A minibinder against a ketosteroid isomerase-like protein

The target is a ketosteroid isomerase-like protein from Streptomonospora.

Target sequence: MTESASVVESAPPKPPVRATEERTRAFLAALESKDLAQLENTLHPDATLTIPLAPSGDPEPFGRFEGKEQVLGYFRGITEIMARIEFADLRVSVTADAATSFVQAKGNFTTPDDRPYPNVYVLRADWSDGKLIAVEEYANPVTFAKHFGVPIG

Starting binder sequence: MKLKVISKARKKDGIYTFDAEDEDGKLYRAFAFATKEDPDRFNKALVFPVDENGEPTNGFFITKRDELSFKDPKEIQ

Co-folded model of the target and the binder:
Amino acid sequence: MTESASVVESAPPKPPVRATEERTRAFLAALESKDLAQLENTLHPDATLTIPLAPSGDPEPFGRFEGKEQVLGYFRGITEIMARIEFADLRVSVTADAATSFVQAKGNFTTPDDRPYPNVYVLRADWSDGKLIAVEEYANPVTFAKHFGVPIG
Amino acid sequence: MKLKVISKARKKDGIYTFDAEDEDGKLYRAFAFATKEDPDRFNKALVFPVDENGEPTNGFFITKRDELSFKDPKEIQ
């Protein structure tokens, strides 16, 4: 007589596109709440993050972080620099294959000196096995440079 | 990575700008943001590699607080 195997309770999988949208929104919420543990859990071990638009106008990326450790280091830096992280007017779009999501948002951010840092964002996020494997962060580099005192041109 | 602060910091509009050097002698330009609690101190900096002309270039990173060796920006002046 075969003993009944223990039943692993699981919900049916969400449609892949809906799951990617939910993961994308959860990623942004983790940034807003500065939840580094959740951000670390979200990242694929081989994750990359690229910031393509430089205040200099050079076509080379303004920033590039390779591997989970460097990407998490970038998130740690951003969450320490910003007093408030809030993505306003948020729109999330997901590709038909559910592998890529795009975020459009305004950044209702402040730095610790209470100065507003309102930038505009498009993020491309690539997902592999439910983990964030690549981010491309597009923001207005002039707004960044003016706020942080970085040279333009 | 540990960076040694090697220049006098300039402060303008709440931002400190200064030079730093890693253990291999590579040079960096740092832009640090004063805190609300103490406008004469900072805990974080945007750090850029420096090109052959001494200008900040791409590939920036953000310091962890304990990666910079200096006492106080005012003492660097």
């Amino acid at each position: 007589m075969t003993e009944s195997a223990s039943v692993v309770e699981s919900a049916p999988p969400k449609p892949p596109v809906r799951a990617t949208e939910e993961r994308t929104r959860a990623f942004l919420a983790a940034l807003e709440s500065k939840d580094l543990a959740q951000l670390e859990n979200t990242l694929h071990p081989d994750a990359t993050l690229t910031i393509p638009l430089a205040p200099s106008g050079d076509p080379e990326p303004f920033g590039r972080f390779e591997g989970k450790e460097q990407v998490l280091g970038y998130f740690r830096g951003i969450t320490e620099i910003m007093a408030r992280i809030e993505f306003a007017d948020l729109r999330v779009s997901v590709t038909a294959d559910a592998a890529t999501s795009f975020v459009q948002a305004k950044g209702n951010f402040t730095t610790p000196d209470d100065r507003p840092y309102p930038n505009v964002y498009v993020l491309r996020a690539d997902w592999s096995d439910g983990k964030l494997i690549a981010v491309e962060e597009y923001a207005n580099p002039v707004t960044f440079a003016k706020h942080f005192g970085v040279p333009i041109g | 990575m540990k960076l040694k602060v090697i220049s006098k910091a300039r402060k303008k509009d709440g931002i400190y700008t200064f030079d730093a050097e890693d253990e291999d002698g590579k040079l960096y330009r740092a832009f640090a943001f004063a805190t609300k609690e103490d406008p004469d101190r900072f805990n974080k900096a945007l750090v850029f590699p420096v090109d052959e002309n001494g200008e900040p270039t791409n590939g920036f990173f953000i310091t962890k607080r304990d990666e910079l060796s200096f006492k106080d920006p005012k003492e660097i002046q």

Nothing here rests on measurement, and every structure and outcome is a computed prediction.

Were the binder to take on lysine 44 to asparagine in its fourth strand and asparagine 58 to valine in a loop, the predicted result would be essentially no change in binding. Neither this design nor the starting one can be placed reliably on the target, so contacts offer no explanation. The starting sequence remains the baseline, the best design so far, on which each new substitution is made.

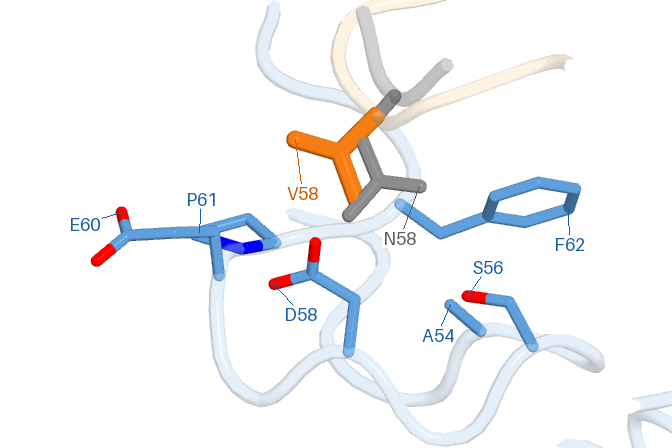
Binder asparagine 58 to valine, with the old side chain in gray, the new one in orange, and target residues including Glu60, Pro61 and Phe62 in blue. Here and below, any dashes link polar atoms that lie close in one sampled model; the text follows the consensus of the predictions, so the two can differ.

If lysine 36 to arginine and phenylalanine 60 to leucine are introduced, both in binder loops, binding is predicted to suffer. The first keeps a positive charge, and the second trades an aromatic ring for a smaller aliphatic group. The binding geometry is still uncertain, and the loss cannot be assigned to either. Neither is kept.

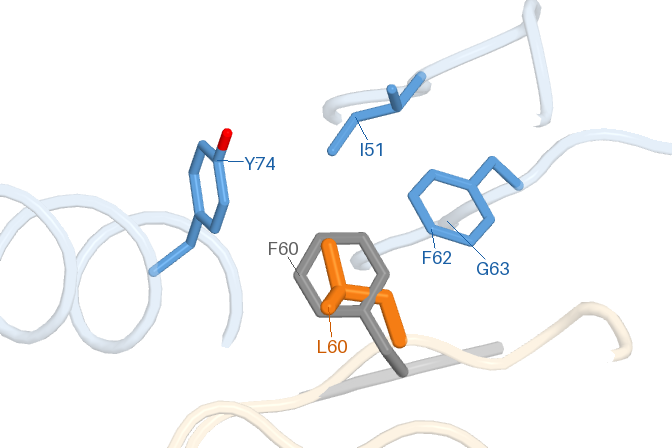
Binder phenylalanine 60 to leucine, with target Ile51, Phe62, Gly63 and Tyr74.

Modelled binding by the lysine 44 to alanine variant surpasses that of the baseline. The binder now takes up a well-defined position, with Ala44 against target Glu80. Lysine might seem the natural partner for a glutamate, but a small nonpolar group may let the fourth strand approach more closely. Asparagine, tried only alongside another substitution, brought no such gain. This design becomes the baseline.

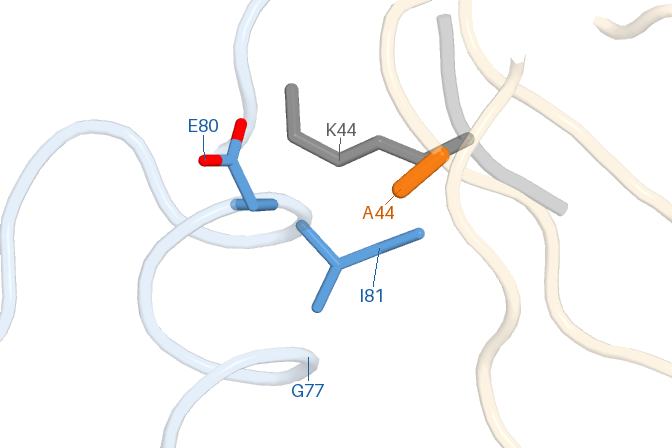
Binder lysine 44 to alanine, with target Gly77, Glu80 and Ile81.

Introducing isoleucine 62 to phenylalanine in the binder's fifth strand is expected to lower binding. Both side chains lie against Tyr74, Gly77, Ile78 and Ile81 of a target helix. Elsewhere, binder Phe33 leaves target His147 and meets Ile81, while binder Lys64 comes near the similarly charged target Arg76. The larger ring may therefore shift the binder unfavorably, and the baseline keeps Ile62.

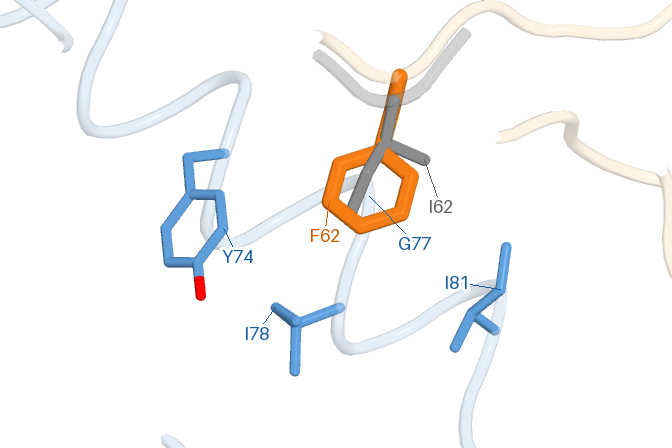
Binder isoleucine 62 to phenylalanine, with target Tyr74, Gly77, Ile78 and Ile81.

Following phenylalanine 33 to isoleucine together with isoleucine 62 to phenylalanine, the complex shows greatly improved predicted binding. On the binder's third strand, Phe33 touches target Thr111, Pro112, Asp113, Arg115, His147 and Phe148, whereas Ile33 keeps only Thr111, Asp113 and Phe148. Binder position 62 retains its helix partners, and binder Phe48 loses contact with target Phe144.

This design differs from the preceding one only at position 33, so isoleucine there makes the difference when binder Phe62 is present. The compact side chain presumably fits better despite touching less of the target. Both substitutions enter the baseline.

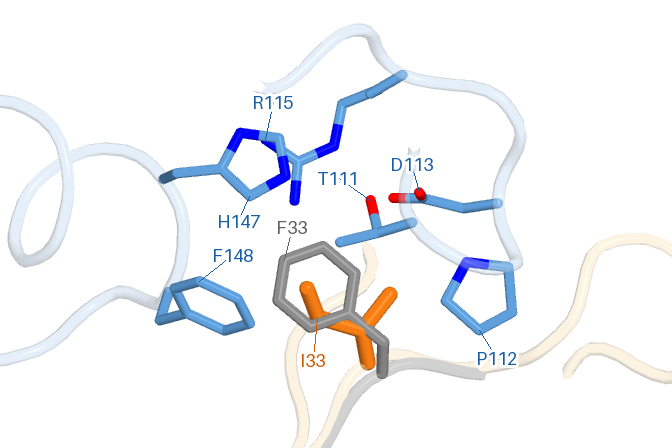
Binder phenylalanine 33 to isoleucine, with target Thr111, Pro112, Asp113, Arg115, His147 and Phe148.

Taken together, isoleucine 33 to tyrosine and phenylalanine 62 to isoleucine appear in the model to disfavor binding strongly. Binder Tyr33 gives up target Thr111 and Asp113, rests against Ile81 and Phe148, and forms a hydrogen bond to the Phe148 backbone. Binder Ile62 meets the same helix residues as before. The result is consistent with a ring being too bulky at position 33, although the paired substitution may contribute. The baseline stands.

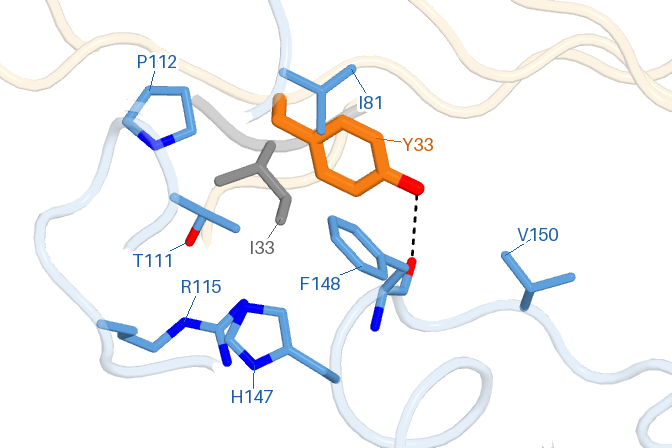
Binder isoleucine 33 to tyrosine, with target residues including Ile81, Thr111 and Phe148.

Were the binder to take on phenylalanine 62 to lysine and lysine 64 to glutamate, the predicted result would be a large loss of binding. In the baseline, these fifth-strand residues touch the nonpolar helix face and target Glu80, respectively. The variant has no dependable placement. A charge on a hydrophobic patch and an acid beside another acid are both plausible causes, and the pair is discarded.

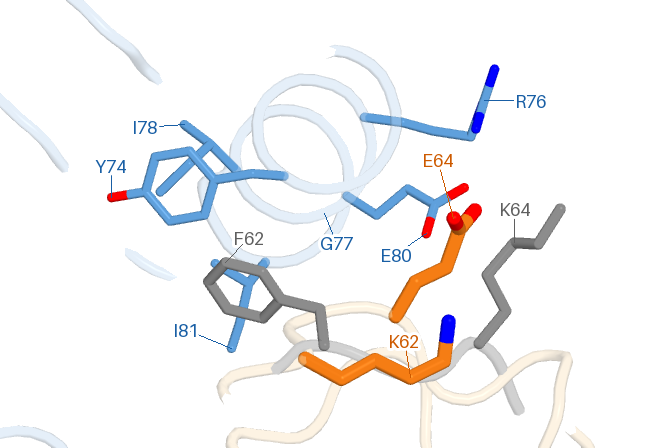
Binder phenylalanine 62 to lysine and lysine 64 to glutamate, laid onto the earlier design's pose, with target residues including Tyr74, Ile78, Glu80 and Ile81.

If leucine 46 to methionine is introduced in the binder's fourth strand, the computed verdict is little or no change in binding. Either residue contacts target Ile81, Phe144 and Phe148, suggesting that this nonpolar cluster accepts hydrophobic side chains of similar size. Leu46 stays.

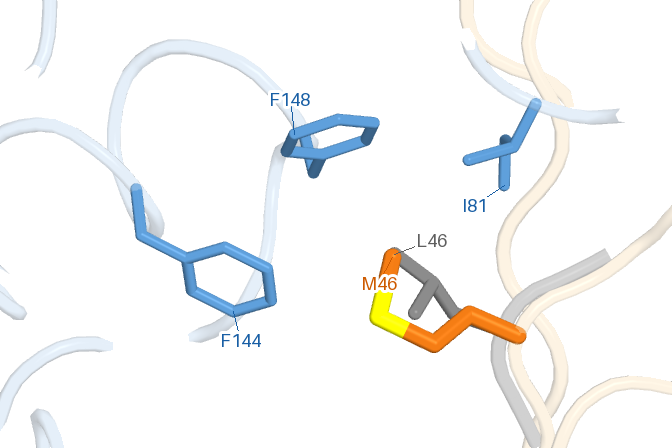
Binder leucine 46 to methionine, with target Ile81, Phe144 and Phe148.

Predicted binding by the lysine 36 to leucine variant trails that of the baseline. This binder loop residue keeps its backbone hydrogen bond with target Pro112 and its contact with Asp113 and Asp114, but the salt bridge to Asp114 disappears. The acidic target loop probably favors a positive partner, and Lys36 is retained. Arginine also carries that charge, but its earlier test is confounded by the substitution at position 60.

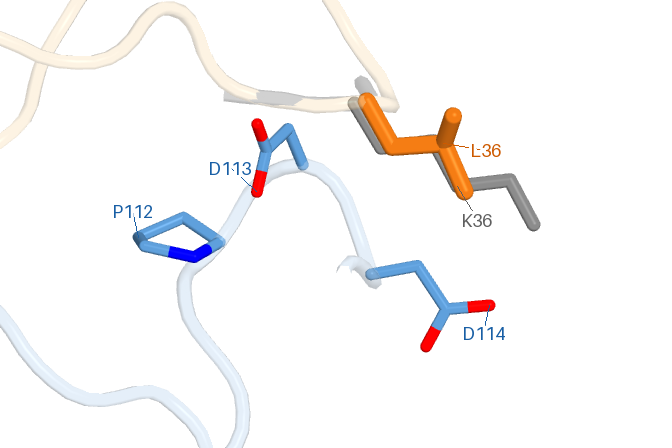
Binder lysine 36 to leucine, with target Pro112, Asp113 and Asp114.

As a pair, phenylalanine 31 to methionine and alanine 44 to glutamine appear to weaken modelled binding greatly. Phe31, on the binder's third strand, spans target Gly149, Val150 and Pro151, while methionine reaches only Val150. Binder Ala44 merely grazes target Glu80 and Ile81 in this baseline. Gln44 lies against Arg76 and Glu80, hydrogen bonding to the backbone of the former and to the latter, and binder Lys64 loses its contact with Glu80. Reduced ring coverage, crowding at the helix or both may outweigh the new hydrogen bonds. Neither substitution is kept.

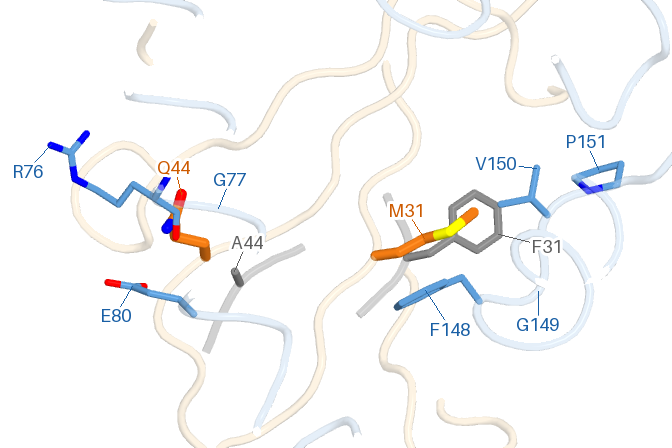
Binder phenylalanine 31 to methionine and alanine 44 to glutamine, with target residues including Arg76, Glu80, Gly149, Val150 and Pro151.

Were the binder to take on asparagine 58 to leucine and phenylalanine 60 to tyrosine, the expected result would be a large loss of binding. In the baseline loop, Asn58 hydrogen bonds to the backbone of target Glu60 and Pro61, and Phe60 nestles against target Ile51, Phe62, Gly63 and Tyr74. The variant cannot be positioned with confidence. Leucine lacks the hydrogen-bonding amide, and tyrosine brings a hydroxyl to a largely nonpolar site, so either could be responsible. The baseline is unchanged.

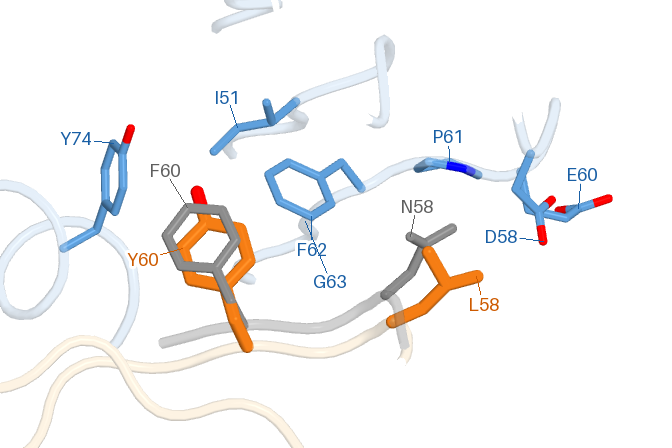
Binder asparagine 58 to leucine and phenylalanine 60 to tyrosine, with target residues including Ile51, Glu60, Pro61, Phe62 and Tyr74.

If asparagine 43 to threonine is introduced in a binder loop, predicted binding stays about the same. Asn43 only brushes target Glu80 and Pro112, whereas Thr43 hydrogen bonds to the Glu80 backbone. The new bond may do little more than replace one to water, and it is not carried forward.

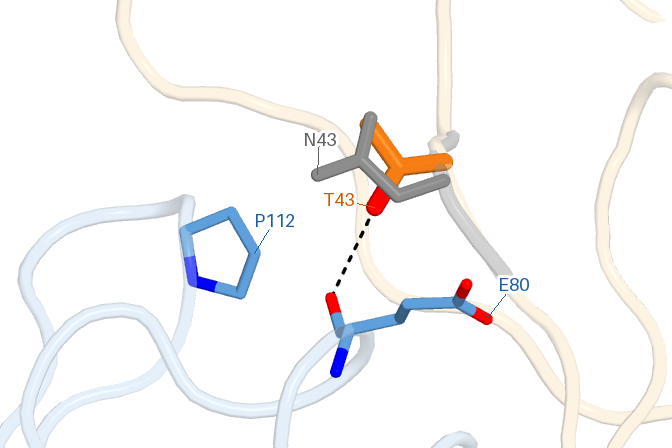
Binder asparagine 43 to threonine, with target Glu80 and Pro112.

Computed binding by the variant with isoleucine 15 to leucine and glycine 59 to glutamate falls below that of the baseline. Ile15, on the binder's second strand, rests on target Phe148, while Leu15 makes only glancing contact with Arg115, His147 and Gly149. Binder Gly59 shares a backbone hydrogen bond with target Phe62, but Glu59 bonds to the backbone of target Arg64 instead. Binder Asn58 loses its hold on target Glu60 and Pro61, although binder Phe60 gains target Phe65. The disturbed loop and the looser fit at position 15 may each contribute, and both substitutions are dropped.

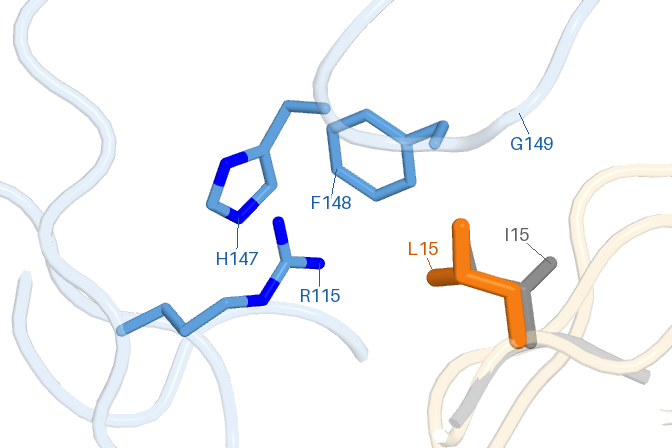
Binder isoleucine 15 to leucine, with target Arg115, His147, Phe148 and Gly149.

Introducing phenylalanine 31 to leucine and phenylalanine 62 to arginine is predicted to lower binding sharply. The original binder rings cover the target loop from Gly149 to Pro151 and the helix face around Ile78, and without them no reliable arrangement emerges. As with lysine, a charge at position 62 probably suits that face poorly, though neither charged residue is tested alone. The baseline keeps both rings.

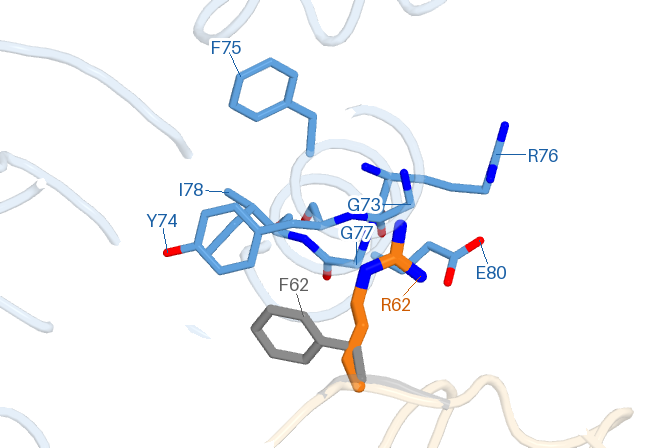
Binder phenylalanine 62 to arginine, laid onto the earlier design's pose, with target residues including Tyr74, Gly77 and Ile78.

Following lysine 64 to arginine, the complex shows roughly unchanged predicted binding. Binder Arg64 keeps the contact with target Glu80 and also reaches target Arg76. Repulsion between the two arginines may cancel the benefit of the added contact. Lys64 remains.

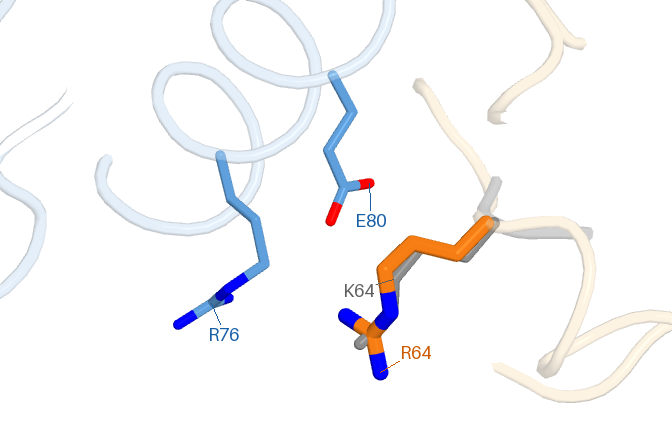
Binder lysine 64 to arginine, with target Arg76 and Glu80.

Taken on its own, arginine 41 to proline appears in the model to disfavor binding strongly. Neither residue makes lasting contact with the target from this binder loop, yet binder Lys36 loses its backbone hydrogen bond with target Pro112 and its packing against Asp113 and Asp114. Proline restricts the backbone and may reshape the loop that presents Lys36. Arg41 is retained.

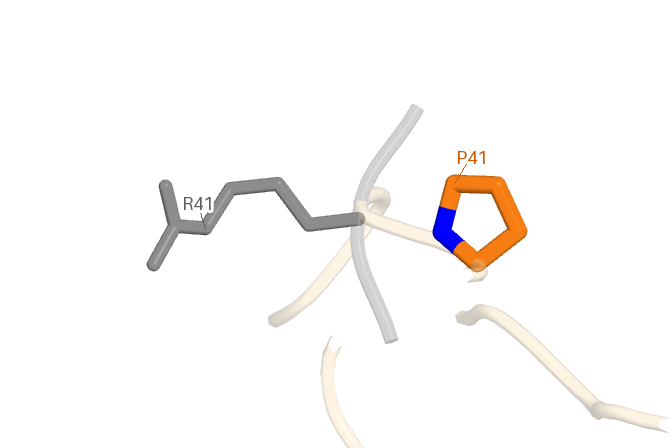
Binder arginine 41 to proline, with the old binder laid onto the new pose and no target residue close enough to be drawn.

Were the binder to take on phenylalanine 62 to methionine, the predicted result would be an improvement in binding. Met62 touches the same target residues, Tyr74, Gly77, Ile78 and Ile81, and binder Ala44 now settles against Ile81. A flexible, unbranched hydrophobic chain may follow the helix surface better than a rigid ring. The substitution is kept.

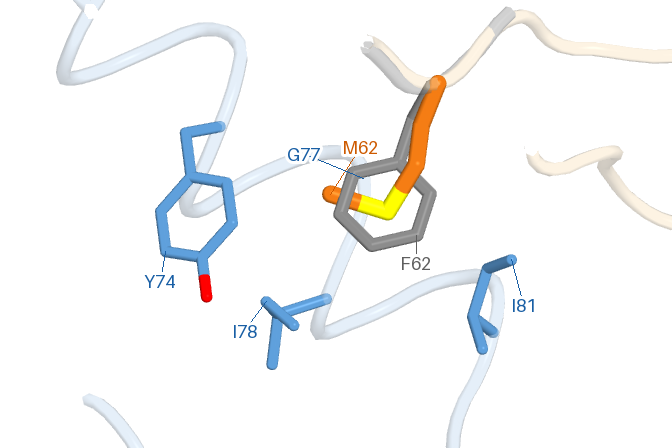
Binder phenylalanine 62 to methionine, with target Tyr74, Gly77, Ile78 and Ile81.

This last design is the best overall. It differs from the start by phenylalanine 33 to isoleucine, lysine 44 to alanine and isoleucine 62 to methionine. Its interface is modelled with confidence, and its predicted binding is far better than that of the starting design.

Final binder sequence: MKLKVISKARKKDGIYTFDAEDEDGKLYRAFAIATKEDPDRFNAALVFPVDENGEPTNGFFMTKRDELSFKDPKEIQ

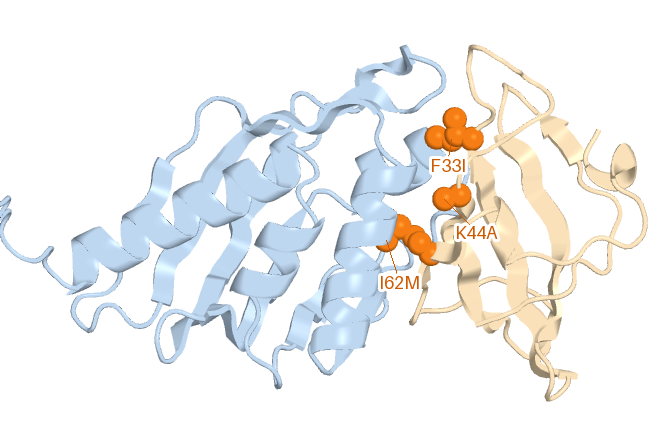
The whole final complex, with the target in pale blue, the binder in pale orange and the side chains that differ from the start as orange spheres.

The predictions favor a binder whose strands present a hydrophobic face with side chains of suitable size. Against the target helix from Tyr74 to Ile81, they favor methionine at binder position 62 and a small alanine at 44, with lysine or arginine at 64. Around target Phe148, they favor isoleucine at binder position 33 and accept leucine or methionine at 46. Binder Ile15, Phe31, Phe48 and Pro56 extend the nonpolar contact over target Phe148 to Pro151, although the first two are varied only in paired substitutions and the others not at all.

Two binder loops flank this face in the favored model. One offers a positive Lys36 to target Asp114. The other uses Asn58 and Gly59 to hydrogen bond with the target backbone from Glu60 to Phe62, and sets the ring of binder Phe60 against target Ile51 and Tyr74. The predictions argue against removing the charge at binder position 36 or placing proline at 41. With less certainty, since the evidence comes largely from paired substitutions, they also argue against a ring at 33, a long side chain at 44, a charge at 62, and changes to Phe31 or to the loop from 58 to 60.